The starting design was a nanobody against the putative methyltransferase YMR310C of Saccharomyces cerevisiae.

Target: MSSTRKFKKVEKPLSQTRHYSLCIPTTLVSDCRNLSQITHKVYQVAKFASLFNVSEVVILEDNSQVDATKKKISTAKLILALLQYFVTPPYLRNTVFNEKFRPYLTAASKLPRLSTLPFTRYQKQDHGRYREGLTIKMQKPTLARKKIGKVFKQTKYINIGKSKALALQSQLVPINARVTIDTITRKIVSPQEAYGDFTGLDSQYGYYTRIASSFTDLFMKGPLKEGYTQSVYVPLTTRDTSIPELSSLPTAETNPHILLVFSTWDTLARAFKLDQDQFVDCQGPQEFFDAQLPCPVSNSDVADAIPMTLTTLSTVF

Starting design: DVQLVESGGGLVQPGGSLRLSCAASGFTFSNYAVGWFRQAPGKEREFIGSISGSGKSNFYAVSEKGRFTISRDNSKNTLYLQMNSLRPEDTAVYYCAAQRGSVKPQSYDYWGQGTLVTVSS

Predicted starting complex, target first:
């Protein structure tokens, strides 16, 4: 898991577009027998989430399955760390991820970089003006008396993967935060200002990631204060539900945030049962979805269903 | 035109009860999930709970479990909030709202203007 600070809820997205959140269950990796297979499955999710400029990836915990890999961290935390790794600039990876995650990231370091990320592509007109950075601690000046271990909670220094940290022109910012930097003006800028096609929810480039430990966490603990405009079930197996078929999406002008839940019904039902204290006579998880899509391929894998669904949404709707 | 009109607010002592009503018009009430929200002075709007169009499924915010009950009467196009064991921190403007289809706590299409509930001795 990344050691960077989590953002608080956002009033609204920075760009005017359709924003997608992908909800994926931990059962995504239930058929994986080793870390390399898990890493490759999560890489596929990260690849297509980045390709389609997805705003958020939410991991829905499903603890019903035995972990064949015998690892010391939960499956949800492993998936989270891997998703974050794939959108972390290579030059920041050793400082963003603490050393206890090192064994879990070895297979990820051997996979190709995601070419759609601005810090992996070469653009001559950019000339390297904008960089992703990590804010780093600044020590108080040493006094004649002992002053031990006290570190400023704010800093002007940014690790941008060079021999010297970049000093901000006139800003103090919290430590241990991912930021986008204009290296010429030495100011923090929005990812949209720097790269133009950003659809993320943070002040850093890439999709936002979180774990939902229960069904209600999925809806109640999302990154936007106004929440999801539309919640859409994307089944992995064919099954009758009472959820209406998706007929339209809100226009980009309304800045909608659409939650796509890729899951089997059994996974949703288990997650829903954990929250039954919040429900009175609720008939089931179907009551939380505004629409559903047809199952892309019967018994489809989440990693395959994501690009099929996002392509359909971008070309048909 | 769509209207949601709250009523039943007022002053009540701690430990008391109050029943709010919300009259709906201008749309097919039974096709919409409806919910209650509140906003205390200086605070963000807070979800209380929701009920499905059929009236058969309720969802409540954890903090309000057991004290508040949401119900609806589709024959009268009316949504109700029964509030019991009221506390001073329940003082807020209470809003009803409607959305199509789901009981999710967000993205309500239609809103009432609110009714003030004050809980003080």
């Amino acid at each position: 898991m990344s050691s960077t600070r989590k953002f608080k809820k956002v009033e609204k997205p920075l760009s005017q577009t359709r924003h997608y959140s992908l909800c994926i269950p931990t059962t995504l990796v239930s058929d994986c027998r080793n870390l390399s297979q898990i890493t490759h499955k999560v890489y596929q999710v990260a690849k297509f989430a980045s390709l389609f400029n997805v705003s958020e990836v939410v991991i829905l915990e499903d603890n019903s399955q035995v972990d064949a890999t015998k690892k010391k961290i939960s499956t949800a935390k492993l998936i989270l760390a891997l998703l974050q790794y794939f959108v972390t600039p290579p030059y920041l990876r050793n400082t963003v991820f603490n050393e206890k995650f090192r064994p879990y990231l070895t297979a990820a370091s051997k996979l190709p970089r995601l070419s759609t990320l601005p810090f992996t592509r070469y653009q001559k007109q950019d000339h390297g003006r904008y960089r992703e950075g990590l804010t780093i601690k600044m020590q108080k000046p040493t006094l004649a008396r002992k002053k031990i271990g006290k570190v400023f909670k704010q800093t002007k220094y940014i690790n941008i993967g060079k021999s010297k940290a970049l000093a901000l022109q006139s800003q103090l910012v919290p430590i241990n935060a991912r930021v986008t930097i204009d290296t010429i003006t030495r100011k923090i800028v929005s990812p949209q200002e720097a790269y133009g096609d950003f659809t993320g929810l943070d002040s850093q480039y890439g999709y936002y990631t979180r774990i939902a430990s229960s069904f209600t966490d999925l809806f109640m603990k999302g990154p936007l204060k106004e929440g999801y405009t539309q919640s859409v079930y994307v089944p992995l197996t064919t099954r009758d539900t009472s959820i209406p078929e998706l007929s339209s999406l809100p226009t980009a002008e309304t800045n909608p945030h659409i939650l796509l839940v890729f899951s089997t019904w059994d996974t949703l039902a288990r997650a829903f049962k954990l929250d039954q204290d919040q429900f009175v006579d609720c008939q089931g998880p179907q009551e939380f979805f505004d629409a559903q899509l047809p199952c892309p391929v019967s018994n489809s894998d989440v990693a395959d269903a994501i690009p099929m669904t996002l392509t359909t949404l971008s070309t048909v709707f | 035109d769509v209207q949601l009109v709250e009523s039943g607010g007022g002053l009540v002592q701690p430990g008391g009860s109050l029943r709010l009503s919300c009259a709906a018009s201008g749309f097919t009430f039974s096709n919409y999930a409806v919910g209650w929200f509140r906003q205390a002075p200086g605070k963000e709007r807070e979800f209380i709970g929701s009920i499905s169009g059929s009236g058969k499924s309720n969802f409540y915010a954890v903090s309000e479990k057991g004290r508040f009950t949401i119900s609806r009467d589709n024959s009268k196009n009316t949504l109700y909030l029964q509030m019991n064991s009221l506390r001073p921190e329940d003082t807020a403007v209470y809003y009803c709202a409607a959305q199509r289809g789901s009981v999710k706590p967000q993205s309500y299409d239609y809103w009432g203007q609110g009714t003030l509930v004050t809980v003080s001795s």

All structures and shifts in binding here were computed, not measured. Numbering is sequential along each chain, with no antibody scheme, so residues above 121 always belong to the target.

In the binder's CDR2 and the adjoining framework, N58 and Y60 paired their backbones with target V280 and Q278, while F59 lay among T216, M220, Q278, F279 and F288. In CDR3, V103 and P105 covered nonpolar target residues, and K104 formed a salt bridge with D290. Framework E44 and F47 met target K225 and M220.

## Candidate 1: position 103

Changing V to W at position 103 gave a large predicted loss. Valine had rested against target E287 and F288, with a backbone hydrogen bond to E287. Tryptophan left the binder without a reliable pose, suggesting that its rings were too big for the site.

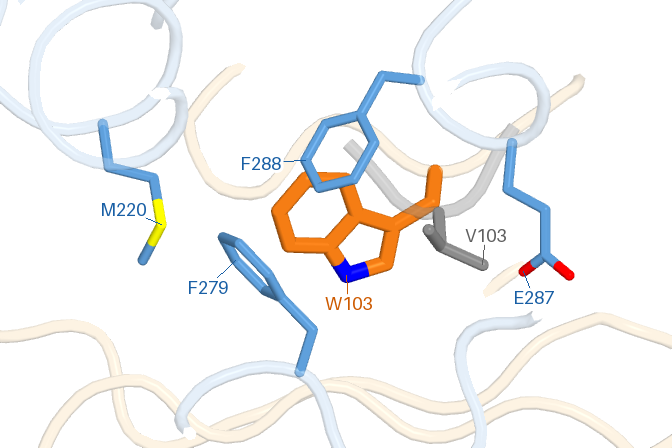
V to W at position 103, with the old side chain gray, the new one orange and target M220, F279, E287 and F288 blue. The close-ups each come from a single predicted structure, whose polar contacts are dashed; only those that persist from model to model count as bonds in the text.

## Candidate 2: position 58

N to F at position 58 was predicted to diminish binding. Both residues touched target V280 and bonded to its backbone. Elsewhere, binder S102 and K104 lost some packing and S107 gained a hydrogen bond, but the local contacts did not explain the loss.

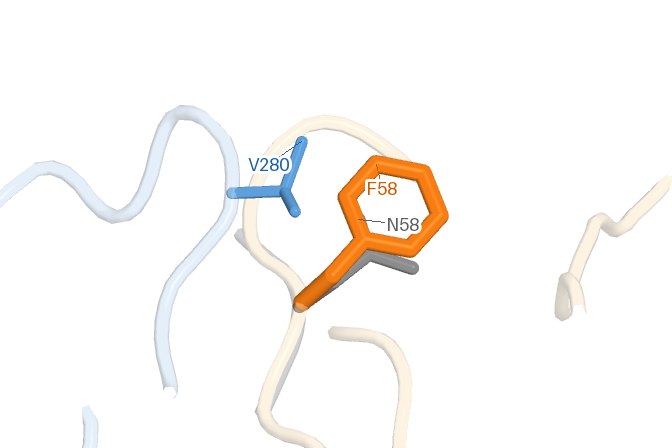
N to F at position 58, beside target V280.

## Candidate 3: position 99

A large predicted loss followed Q to E at position 99, in CDR3. Glutamine had only grazed target D290, yet with glutamate the binder could not be placed confidently. Repulsion between the two acidic groups was a plausible cause.

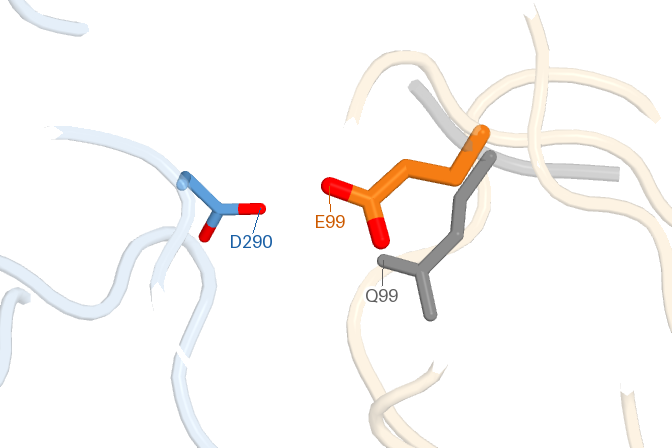
Q to E at position 99, near target D290.

## Candidate 4: position 57

S to E at position 57, in CDR2, was predicted to diminish binding sharply. Serine had sat against target C282 and E287 and hydrogen-bonded to the backbone of Q283. No dependable complex emerged with glutamate, perhaps because it brought negative charge beside E287.

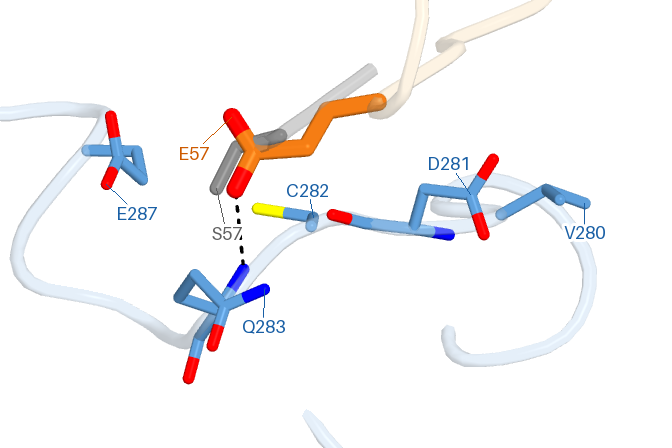
S to E at position 57, with target V280 through Q283 and E287.

## Candidate 5: position 103

V to I at position 103 brought a large predicted gain. Isoleucine kept valine's backbone bond and its packing against target E287 and F288, although binder Q106 and S107 gave up some contact. Its extra carbon may have filled the space better without tryptophan's bulk. This became the best design so far.

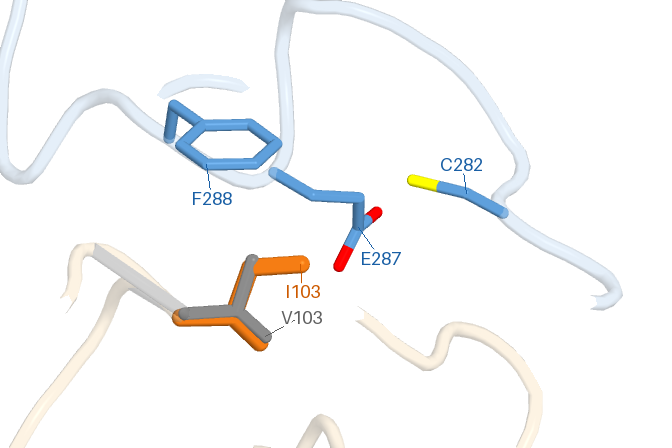
V to I at position 103, with target C282, E287 and F288.

## Candidate 6: positions 57 and 107

Together, S to V at position 57 and S to R at position 107, in CDR3, produced a large predicted loss. The serines had hydrogen-bonded to the target backbone at Q283 and T229, respectively. Their replacement left no trustworthy pose, and either change could have been responsible.

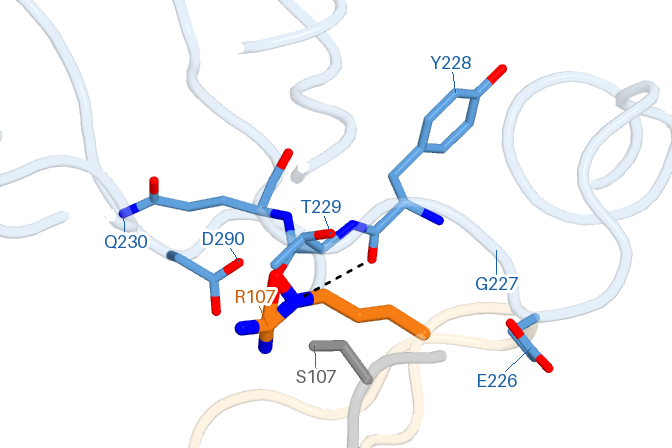
S to R at position 107, with target E226 through Q230 and D290.

## Candidate 7: position 107

S to L at position 107 probably diminished predicted binding. Leucine traded serine's contacts with target T229 for packing and a backbone bond at E226. Binder N58, K104 and P105 each lost some packing, which new contacts from S102 and K104 may not have offset.

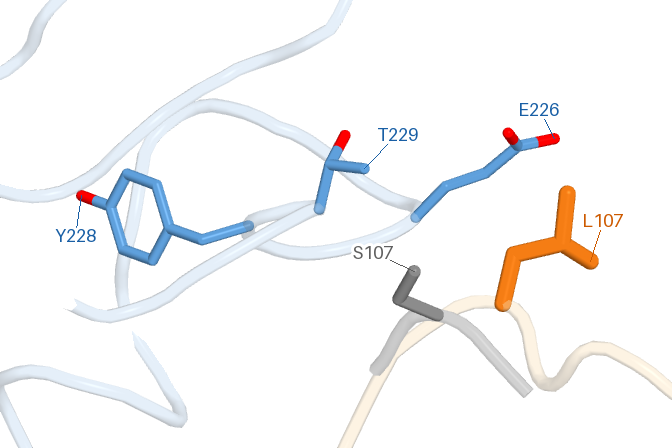
S to L at position 107, with target E226, Y228 and T229.

## Candidate 8: positions 59 and 104

F to A at position 59, with K to H at position 104, was predicted to diminish binding greatly. Phenylalanine had contacted target T216, M220, F279 and F288, while lysine had touched F219 and paired with D290. The binder no longer settled convincingly, possibly for want of the ring, the dependable positive charge or both.

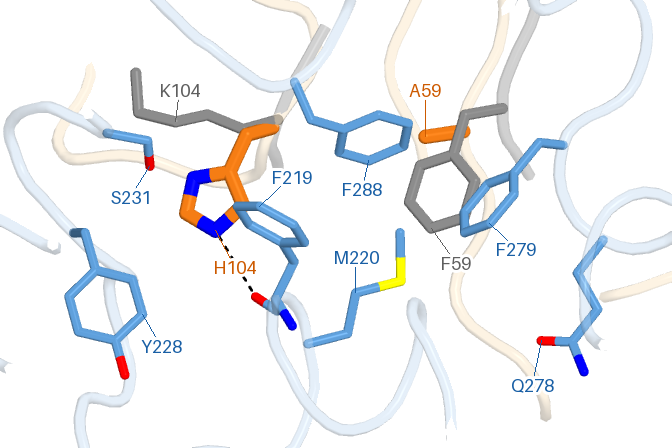
F to A at position 59 and K to H at position 104, with target residues including F219, M220, F279 and F288.

## Candidate 9: positions 58 and 107

Combining N to I at position 58 with S to G at position 107 yielded a slight predicted gain. Isoleucine preserved the contacts with target V280. Glycine left T229 for a backbone bond with Y228, which binder Q106 now touched as well. Neither change could be credited alone, and both were carried forward.

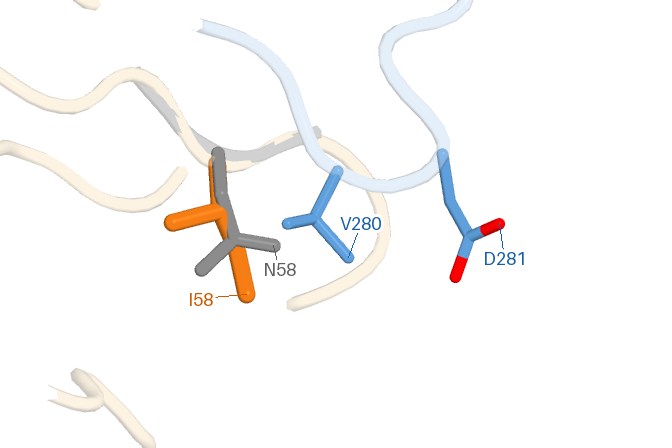
N to I at position 58, beside target V280 and D281.

## Candidate 10: position 102

For S to H at position 102, in CDR3, the result was a predicted loss. Serine had lain along target F288, F289 and D290 and hydrogen-bonded to D290. Histidine instead touched E287 and F289, bonding to the latter's backbone. Contacts also shifted around binder S57 and Y60, so the ring may have disturbed the wider fit.

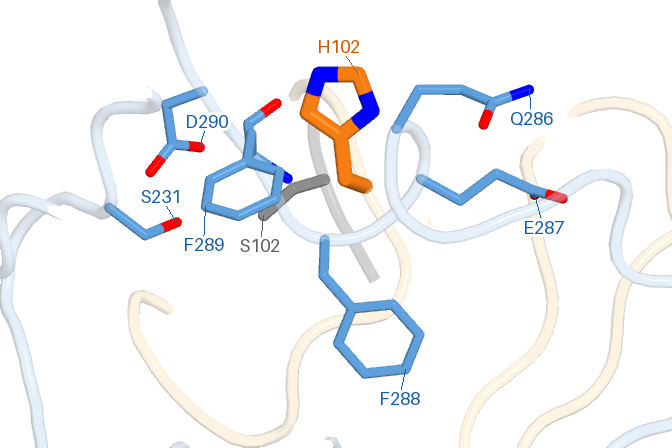
S to H at position 102, with target S231 and Q286 through D290.

## Candidate 11: position 106

Q to T at position 106, in CDR3, was predicted to boost binding slightly. Glutamine had reached the backbone of target F219 and lain along E226, G227 and Y228. Threonine stayed against G227 and Y228 and hydrogen-bonded to the Y228 backbone, suggesting that a shorter polar side chain suited this loop. The change joined the best design so far.

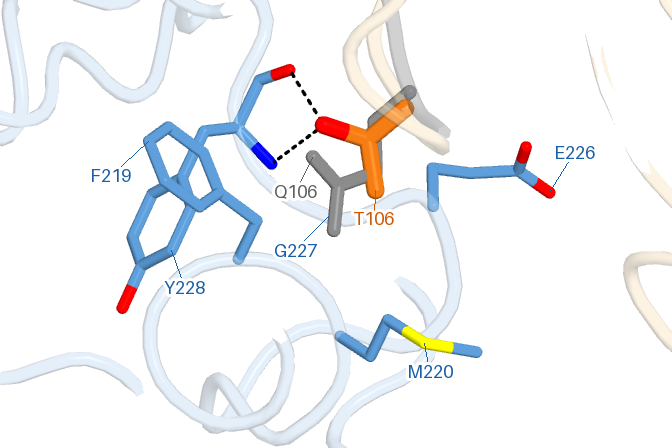
Q to T at position 106, with target F219, M220 and E226 through Y228.

## Candidate 12: position 58

I to Q at position 58 left predicted binding about level and was not kept. The contacts with target V280 persisted. Binder E44 gained salt bridges to target R5 and K8, while binder S102 lost packing and its bond to D290, effects that may have cancelled.

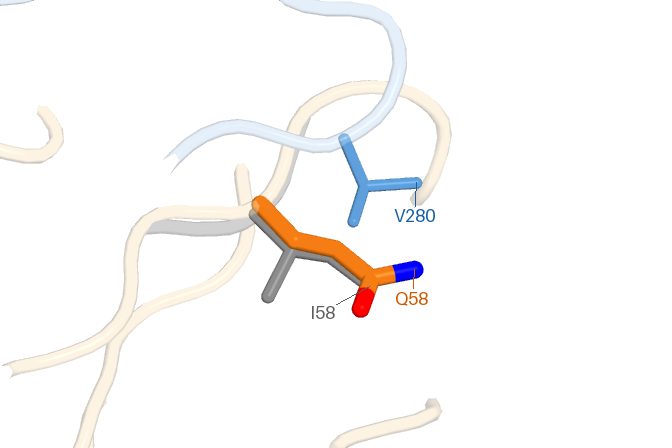
I to Q at position 58, beside target V280.

## Candidate 13: position 57

S to R at position 57 made little predicted difference. Serine had hydrogen-bonded to target E287 and the D281 backbone. Arginine formed a salt bridge with E287 and lay against C282 and Q283, apparently an even trade. Serine stayed.

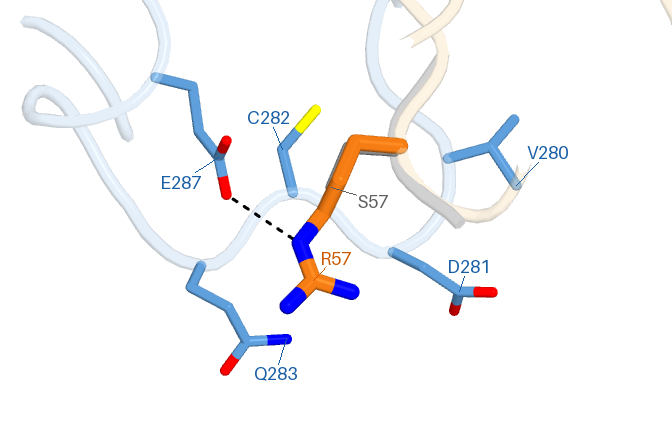
S to R at position 57, with target V280 through Q283 and E287.

## Candidate 14: position 58

With I to Y at position 58, predicted binding was essentially unchanged, and isoleucine remained. Tyrosine made the same backbone bond and packing with target V280. That it was tolerated argued against ring size alone explaining the earlier phenylalanine result.

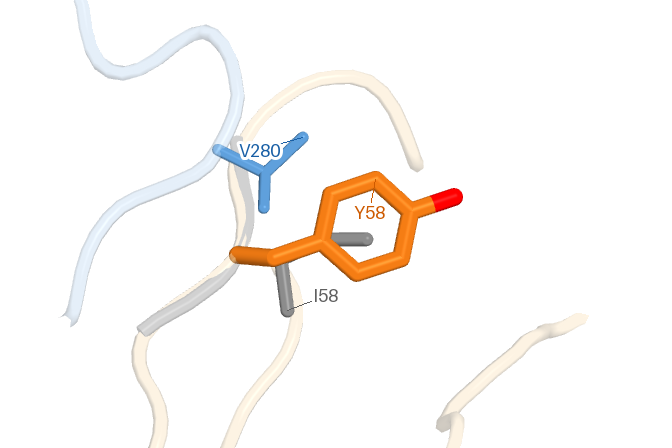
I to Y at position 58, beside target V280.

## The best design and what the target favored

Candidate 11 ranked best overall, with a confidently modelled interface and a large predicted gain over the start. It carried N to I at position 58, V to I at position 103, Q to T at position 106 and S to G at position 107.

Final design: DVQLVESGGGLVQPGGSLRLSCAASGFTFSNYAVGWFRQAPGKEREFIGSISGSGKSIFYAVSEKGRFTISRDNSKNTLYLQMNSLRPEDTAVYYCAAQRGSIKPTGYDYWGQGTLVTVSS

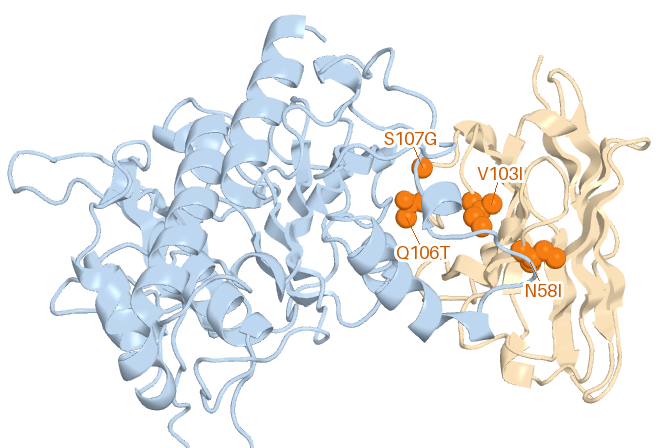
The final complex, with the target pale blue, the binder pale orange and side chains that differ from the start as orange spheres.

The predictions favored a binder that covered target F219, M220, F279 and F288 with nonpolar side chains at positions 59, 103 and 105, supported by backbone pairing at 58, 60, 103 and 107. The clearest preference was for a medium-sized aliphatic residue at 103, where isoleucine far outranked valine. Around target D290, the favored arrangement retained a small hydrogen-bonding serine at 102 and a positive lysine at 104. Near target Y228, threonine at 106 was slightly preferred, as was glycine at 107 when introduced with isoleucine at 58. Position 58 accepted varied side chains, though phenylalanine fared worse than asparagine.

The predictions disfavored glutamate at 57 or 99, near the target's own acidic residues, along with tryptophan at 103, histidine at 102 and probably larger side chains at 107. They also argued against giving up the binder's F59 ring and K104 charge together.